# Shaping a minibinder against a DUF1858 protein

The target is a DUF1858 domain-containing protein from the Terrabacteria group, and the sequence shown may be just one domain of it. The site is mostly helical, with hydrophobic side chains set among polar and charged ones. Every structure and outcome here comes from computation, and no affinity has been measured.

Target sequence: MITAQDKIGNILSQHPHLKQKLIERSPKFKNLENPIMLNTVGRFATVADAAKKTGEDLDELLRFLNRNL

Starting binder, 82 residues: DKAKKILISALEAARDFFEDSEPELAKEEQEAIEEAEKMESVPEEVVDKLDSILNSAKNDEDYTLSDYISDLKELIKLVKSN

Initially, the binder's helix 1 lies against target I36, M37, V41 and F44 and reaches target K53. Helices 3 and 4 meet target N39, T40 and F44, while the loop between them hydrogen-bonds to target R43. All mutations are in the binder, and each variant is built from, and compared with, the best design so far.

## 1. S9A and A57D

Q: What happens with S9A in helix 1 and A57D in helix 3?

A: Predicted binding is weaker, so neither is kept. Binder A9 cannot make serine's hydrogen bond to target N34, and binder D57 loses alanine's contacts with target T40 and R43. Nearby, binder K58 leaves target N39, and binder D60 and E61 lose their backbone bonds to target R43. Either mutation could contribute.

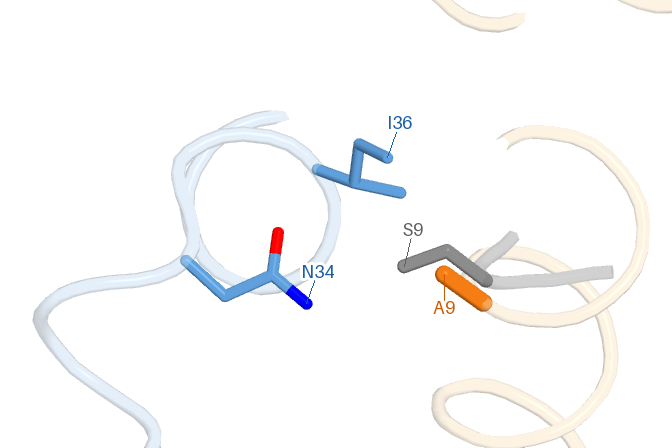
S9A beside target N34 and I36, with the old side chain gray, the new one orange and target residues blue. Only one of the repeated predictions is pictured each time, with dashes for its possible hydrogen bonds; the text follows the consensus of the predictions, so the two can differ.

## 2. D60A

Q: Does removing a loop charge with D60A matter?

A: Predicted binding is essentially unchanged, and the starting design stays. Binder position 60 still hydrogen-bonds to target R43 through the backbone, which may explain why its side chain is dispensable. Binder S56 adds a similar bond without evident benefit.

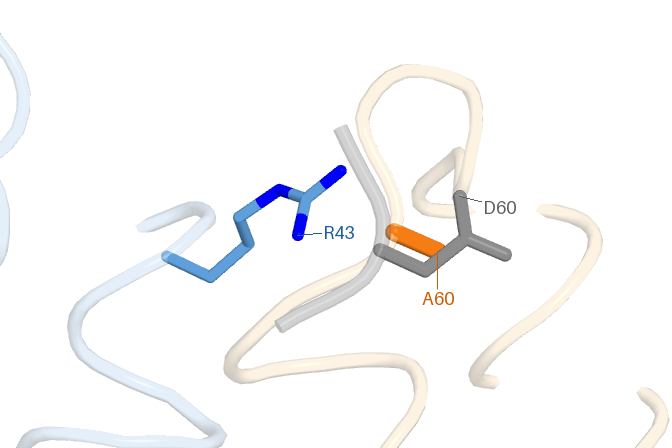
D60A beside target R43.

## 3. A10V and L54F

Q: What does added hydrophobic bulk from A10V in helix 1 and L54F in helix 3 do?

A: It weakens predicted binding, and both are dropped. Previously marginal contacts grow closer: binder V10 rests on target I36, and binder F54 on target I36 and T40. However, binder S9 loses its bond to target N34, and binder A57 comes off target T40. The bulk may displace existing contacts.

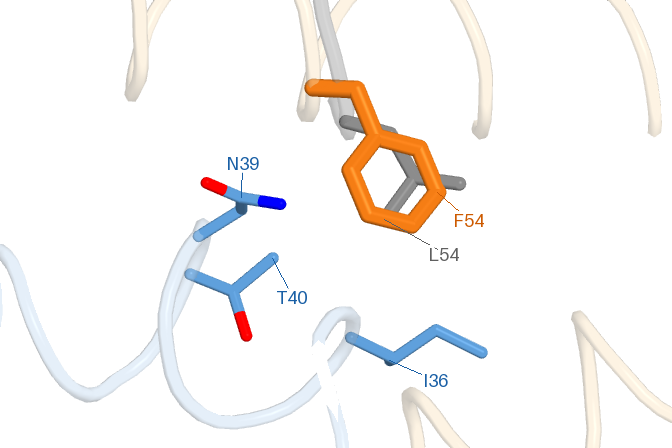
L54F with target I36, N39 and T40.

## 4. I6M and L54I

Q: How do the conservative swaps I6M in helix 1 and L54I in helix 3 fare?

A: Predicted binding stays about level, and neither is adopted. Binder M6 covers target I36 as isoleucine does, while binder I54 only grazes the surface, like leucine. Both the chemistry and the contacts remain similar.

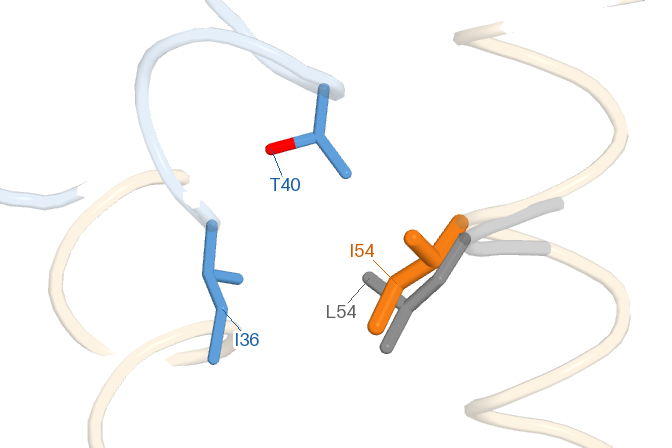
L54I near target I36 and T40.

## 5. I6T and A13F

Q: What follows from I6T and A13F, both in helix 1?

A: Predicted binding is stronger, making this the best design so far. Where alanine reaches only target M37, binder F13 spreads across target N31, N34, I36 and M37. Binder T6 still meets target I36, although binder S9 loses its bond to target N34. The ring's broad coverage plausibly explains the gain, but the mutations are not tested separately.

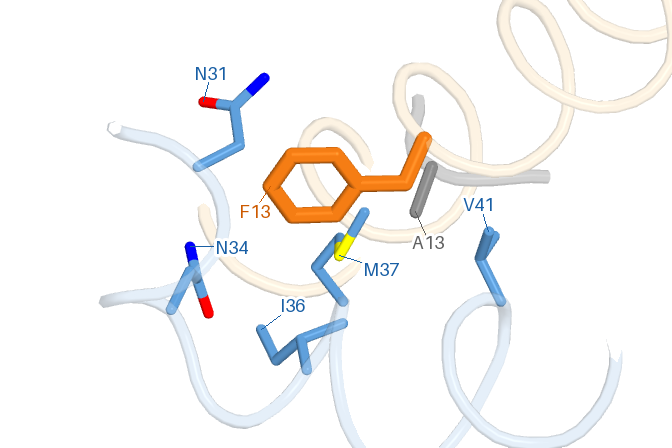
A13F among target N31, N34, I36, M37 and V41.

## 6. A57I and Y68F

Q: How does the interface respond to A57I in helix 3 and Y68F in helix 4?

A: Predicted binding is far weaker, and the pair is discarded. Beforehand, binder A57 contacts target T40 and R43, and binder Y68 lies against target T40 and F44. The variant cannot be placed reliably on the target, so no new contacts explain the loss.

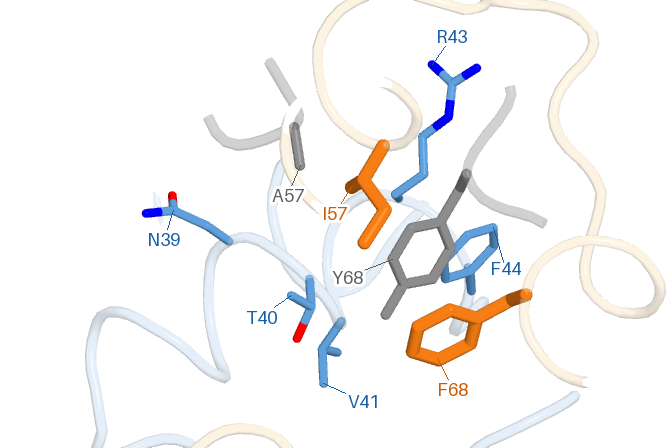
A57I and Y68F with target N39, T40, V41, R43 and F44.

## 7. Y68W

Q: What does Y68W alone do in helix 4?

A: It strengthens predicted binding and is carried forward. Binder W68 retains tyrosine's contacts with target T40 and F44 and also reaches target V41. The larger double ring probably covers this largely nonpolar patch more fully.

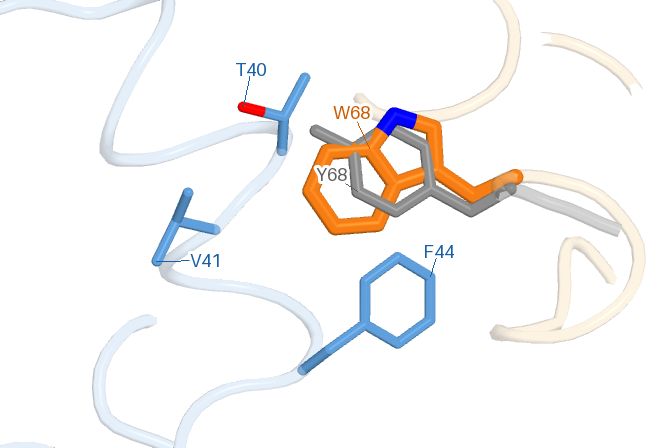
Y68W against target T40, V41 and F44.

## 8. A57S

Q: What comes of adding a hydroxyl to helix 3 with A57S?

A: There is no clear change in predicted binding, so alanine stays. Binder S57 preserves the contacts with target T40 and R43 and adds a hydrogen bond to the backbone of target N39. That bond may only repay the cost of taking the hydroxyl out of water.

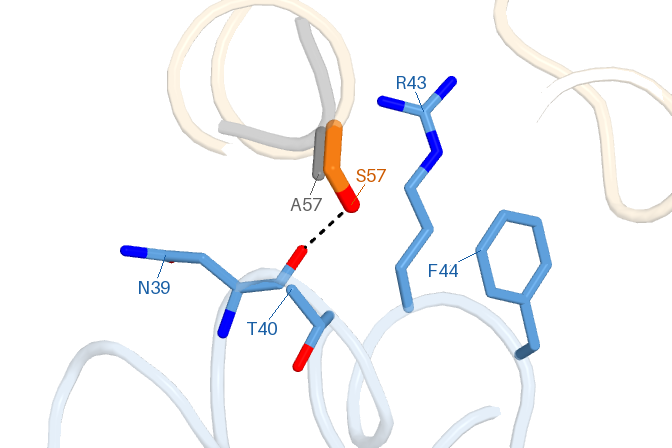
A57S with target N39, T40, R43 and F44.

## 9. D16W and A57D

Q: What if D16W in helix 1 accompanies A57D?

A: Predicted binding is much weaker, and neither is retained. Binder W16 keeps the backbone bond to target K53 and adds packing against target M37 and K53; binder S9 and Y63 gain contacts too. Yet binder D57 disengages, and binder K58, D60 and E61 lose the same contacts as in variant 1. That repetition suggests the aspartate disturbs this stretch.

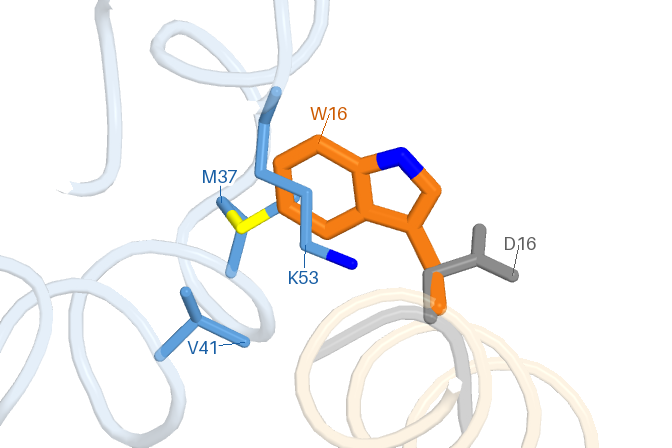
D16W beside target M37, V41 and K53.

## 10. A10I and L54Q

Q: How does hydrophobic A10I combine with polar L54Q?

A: The pair makes predicted binding far weaker and is set aside. Both positions engage more than before: binder I10 meets target M37, while binder Q54 touches target I36 and hydrogen-bonds to target N39. But binder F13 trades target N31, N34 and I36 for V41, and binder T6 and S9 find new partners, suggesting an unfavorable shift of helix 1.

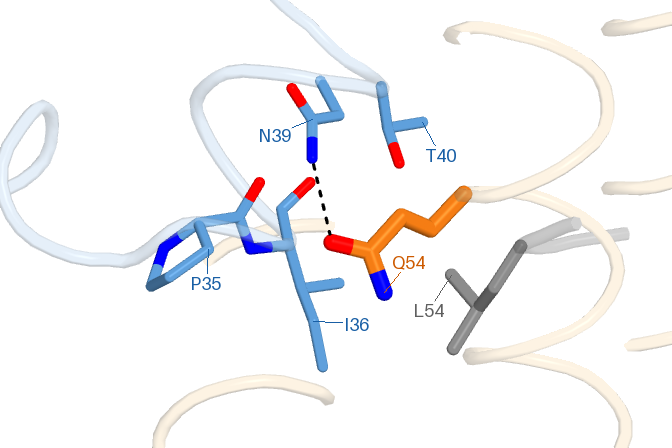
L54Q with target P35, I36, N39 and T40.

## 11. T64I

Q: Does the loop mutation T64I make a difference?

A: Predicted binding holds roughly steady, and threonine remains. Either side chain merely brushes target F44, so the added hydrophobic surface probably goes unused.

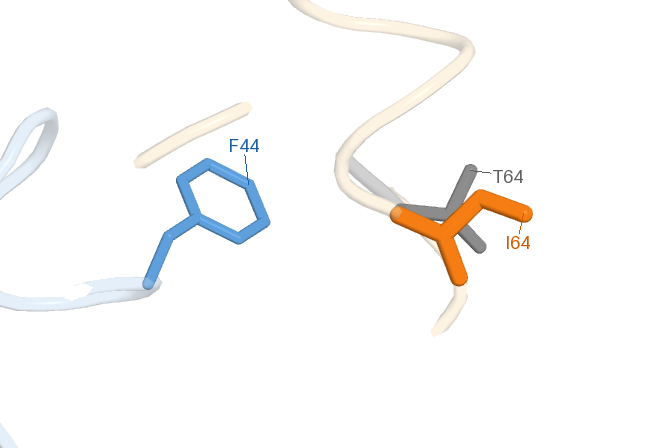
T64I near target F44.

## 12. E61R and Y63R

Q: What happens when E61R and Y63R bring positive charge into the loop?

A: Predicted binding weakens sharply, and both are rejected. Binder E61 and Y63 make backbone hydrogen bonds to target R43, whereas the variant has no trustworthy bound arrangement. Repulsion from that arginine is plausible, as is a cost from losing the tyrosine ring.

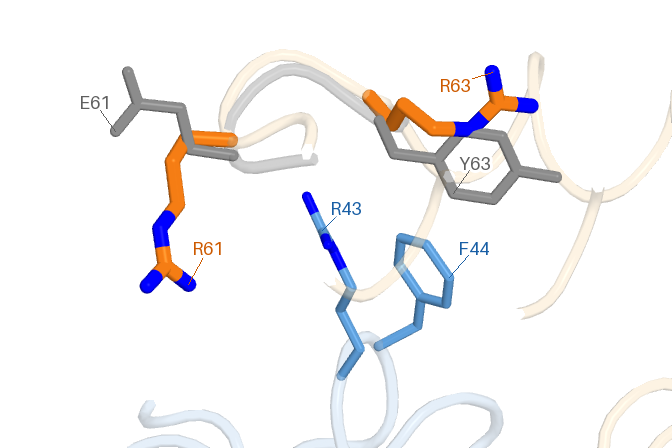
E61R and Y63R, laid onto the earlier design's pose, with target R43 and F44.

## 13. W68F

Q: What is the effect of a smaller aromatic side chain, W68F?

A: Predicted binding is much weaker, so tryptophan stays. Binder F68 still touches target T40 and F44 but misses V41, and binder A57 loses its packing against target T40. Of the three aromatics tried here, only tryptophan reaches target V41, which supports reach as its advantage.

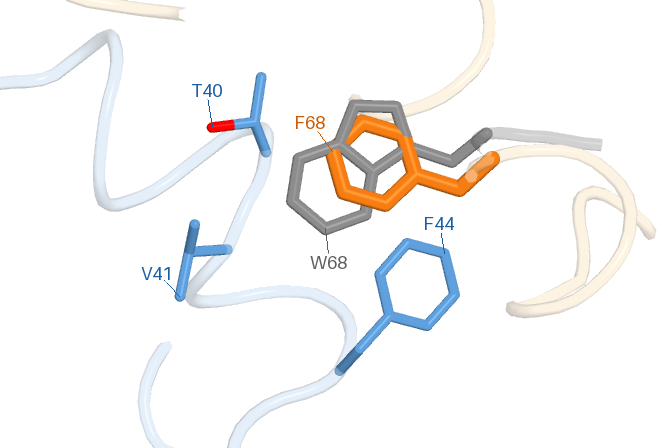
W68F against target T40, V41 and F44.

## 14. A57Y

Q: How does helix 3 take an aromatic ring through A57Y?

A: Far weaker binding is predicted, and alanine is retained. Its contacts with target T40 and R43 give way to a complex too uncertain to interpret. Since serine is tolerated, while variants carrying aspartate, isoleucine or tyrosine lose ground, space here is probably tight.

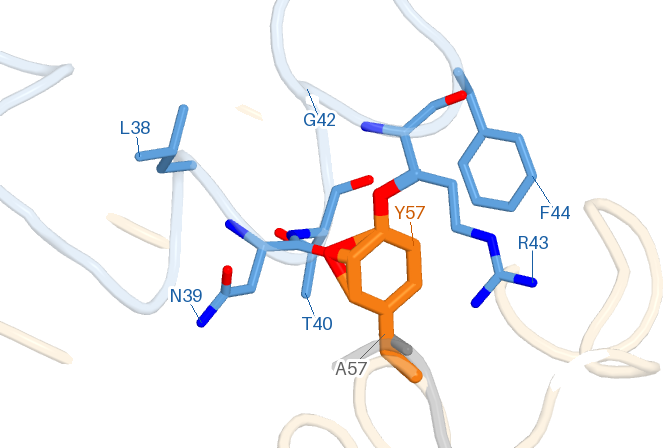
A57Y among target L38, N39, T40, G42, R43 and F44.

## 15. Y63I

Q: What does Y63I do on its own in the loop?

A: It greatly weakens predicted binding and is not kept. Binder Y63 bonds to target R43 through the backbone, which isoleucine could also do in principle, yet no dependable placement emerges. That contact does not explain the result; perhaps tyrosine supports the loop's shape.

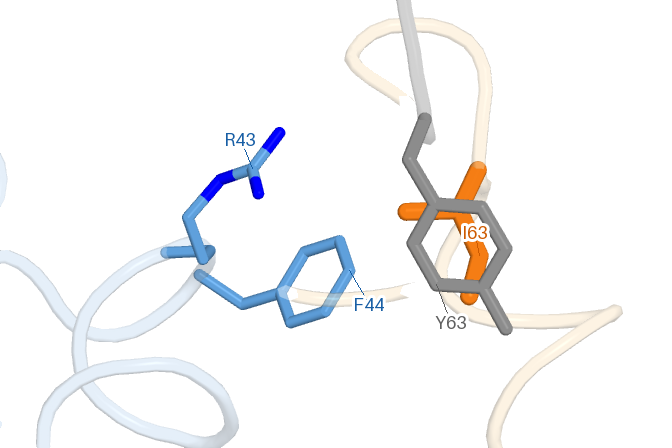
Y63I beside target R43 and F44.

## 16. F17L and E19Q

Q: Where do F17L and E19Q in helix 1 lead?

A: Predicted binding is far weaker, so both are abandoned. The mutations remove the ring that lies on target V41, F44 and A45, and the charge that forms a salt bridge with target K53. The variant's bound structure is uncertain, and either loss could matter.

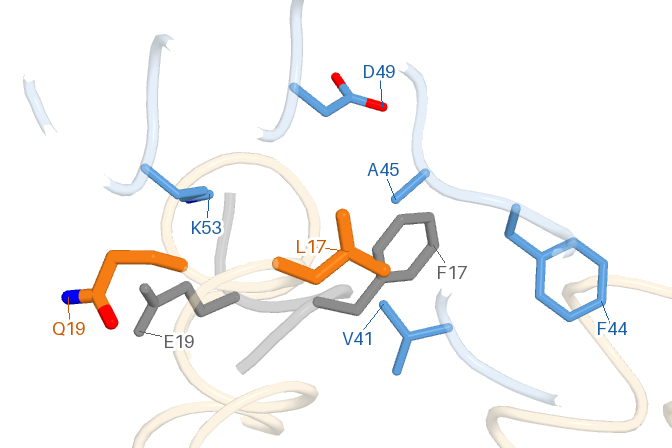
F17L and E19Q with target V41, F44, A45, D49 and K53.

## 17. D1S and S9T

Q: What results from D1S at the N-terminus and S9T in helix 1?

A: Predicted binding is stronger, and both are kept. Binder T9 settles against target I36, which serine only skims, while binder T6 loses that contact. Binder position 1 has no lasting target contact before or after. Threonine's extra methyl group is a plausible cause, though D1S may contribute.

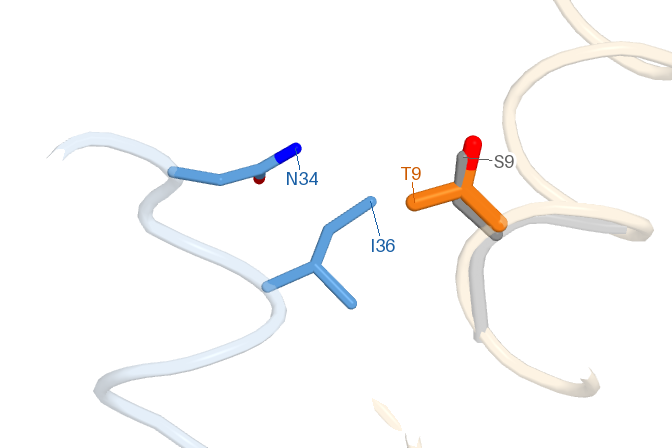
S9T beside target N34 and I36.

## The resulting design

Variant 17 is the best overall, carrying D1S, I6T, S9T, A13F and Y68W. Its predicted binding is far stronger than the starting design's, and its interface is modelled with confidence.

Final sequence: SKAKKTLITALEFARDFFEDSEPELAKEEQEAIEEAEKMESVPEEVVDKLDSILNSAKNDEDYTLSDWISDLKELIKLVKSN

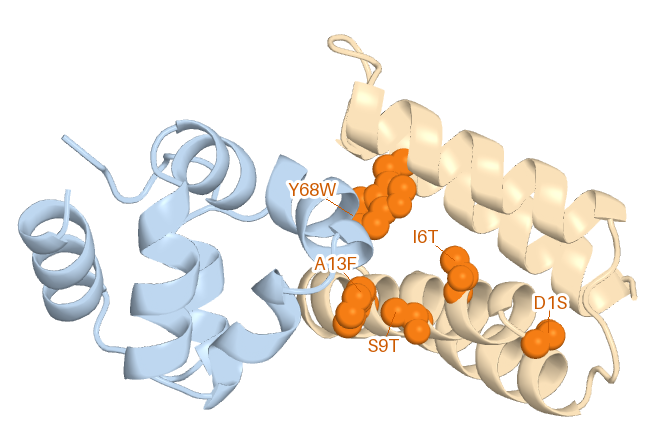
The final complex, with the target pale blue, the binder pale orange and side chains that differ from the start as orange spheres.

## What this target wants

The predictions favor broad aromatic coverage: binder F13 over target N31, N34, I36 and M37, binder F17 over target V41, F44 and A45, and binder W68 over target T40, V41 and F44. Only the tryptophan's benefit is isolated by single mutations. Around these rings, the favored design sets binder T9 against target I36 and binder L65 against target F44, and pairs acidic binder E19 with target K53.

They also favor a small residue, alanine or serine, at binder position 57, followed by a loop that keeps Y63 and offers backbone hydrogen bonds to target R43. They argue against bulk at binder position 57 and a smaller ring at 68. Less certainly, because these come from paired mutations, they disfavor aspartate at 57, arginines at 61 and 63, and larger residues at 10 alongside changes at 54. Above all, they caution against new contacts that come at the expense of the network around target T40 and R43.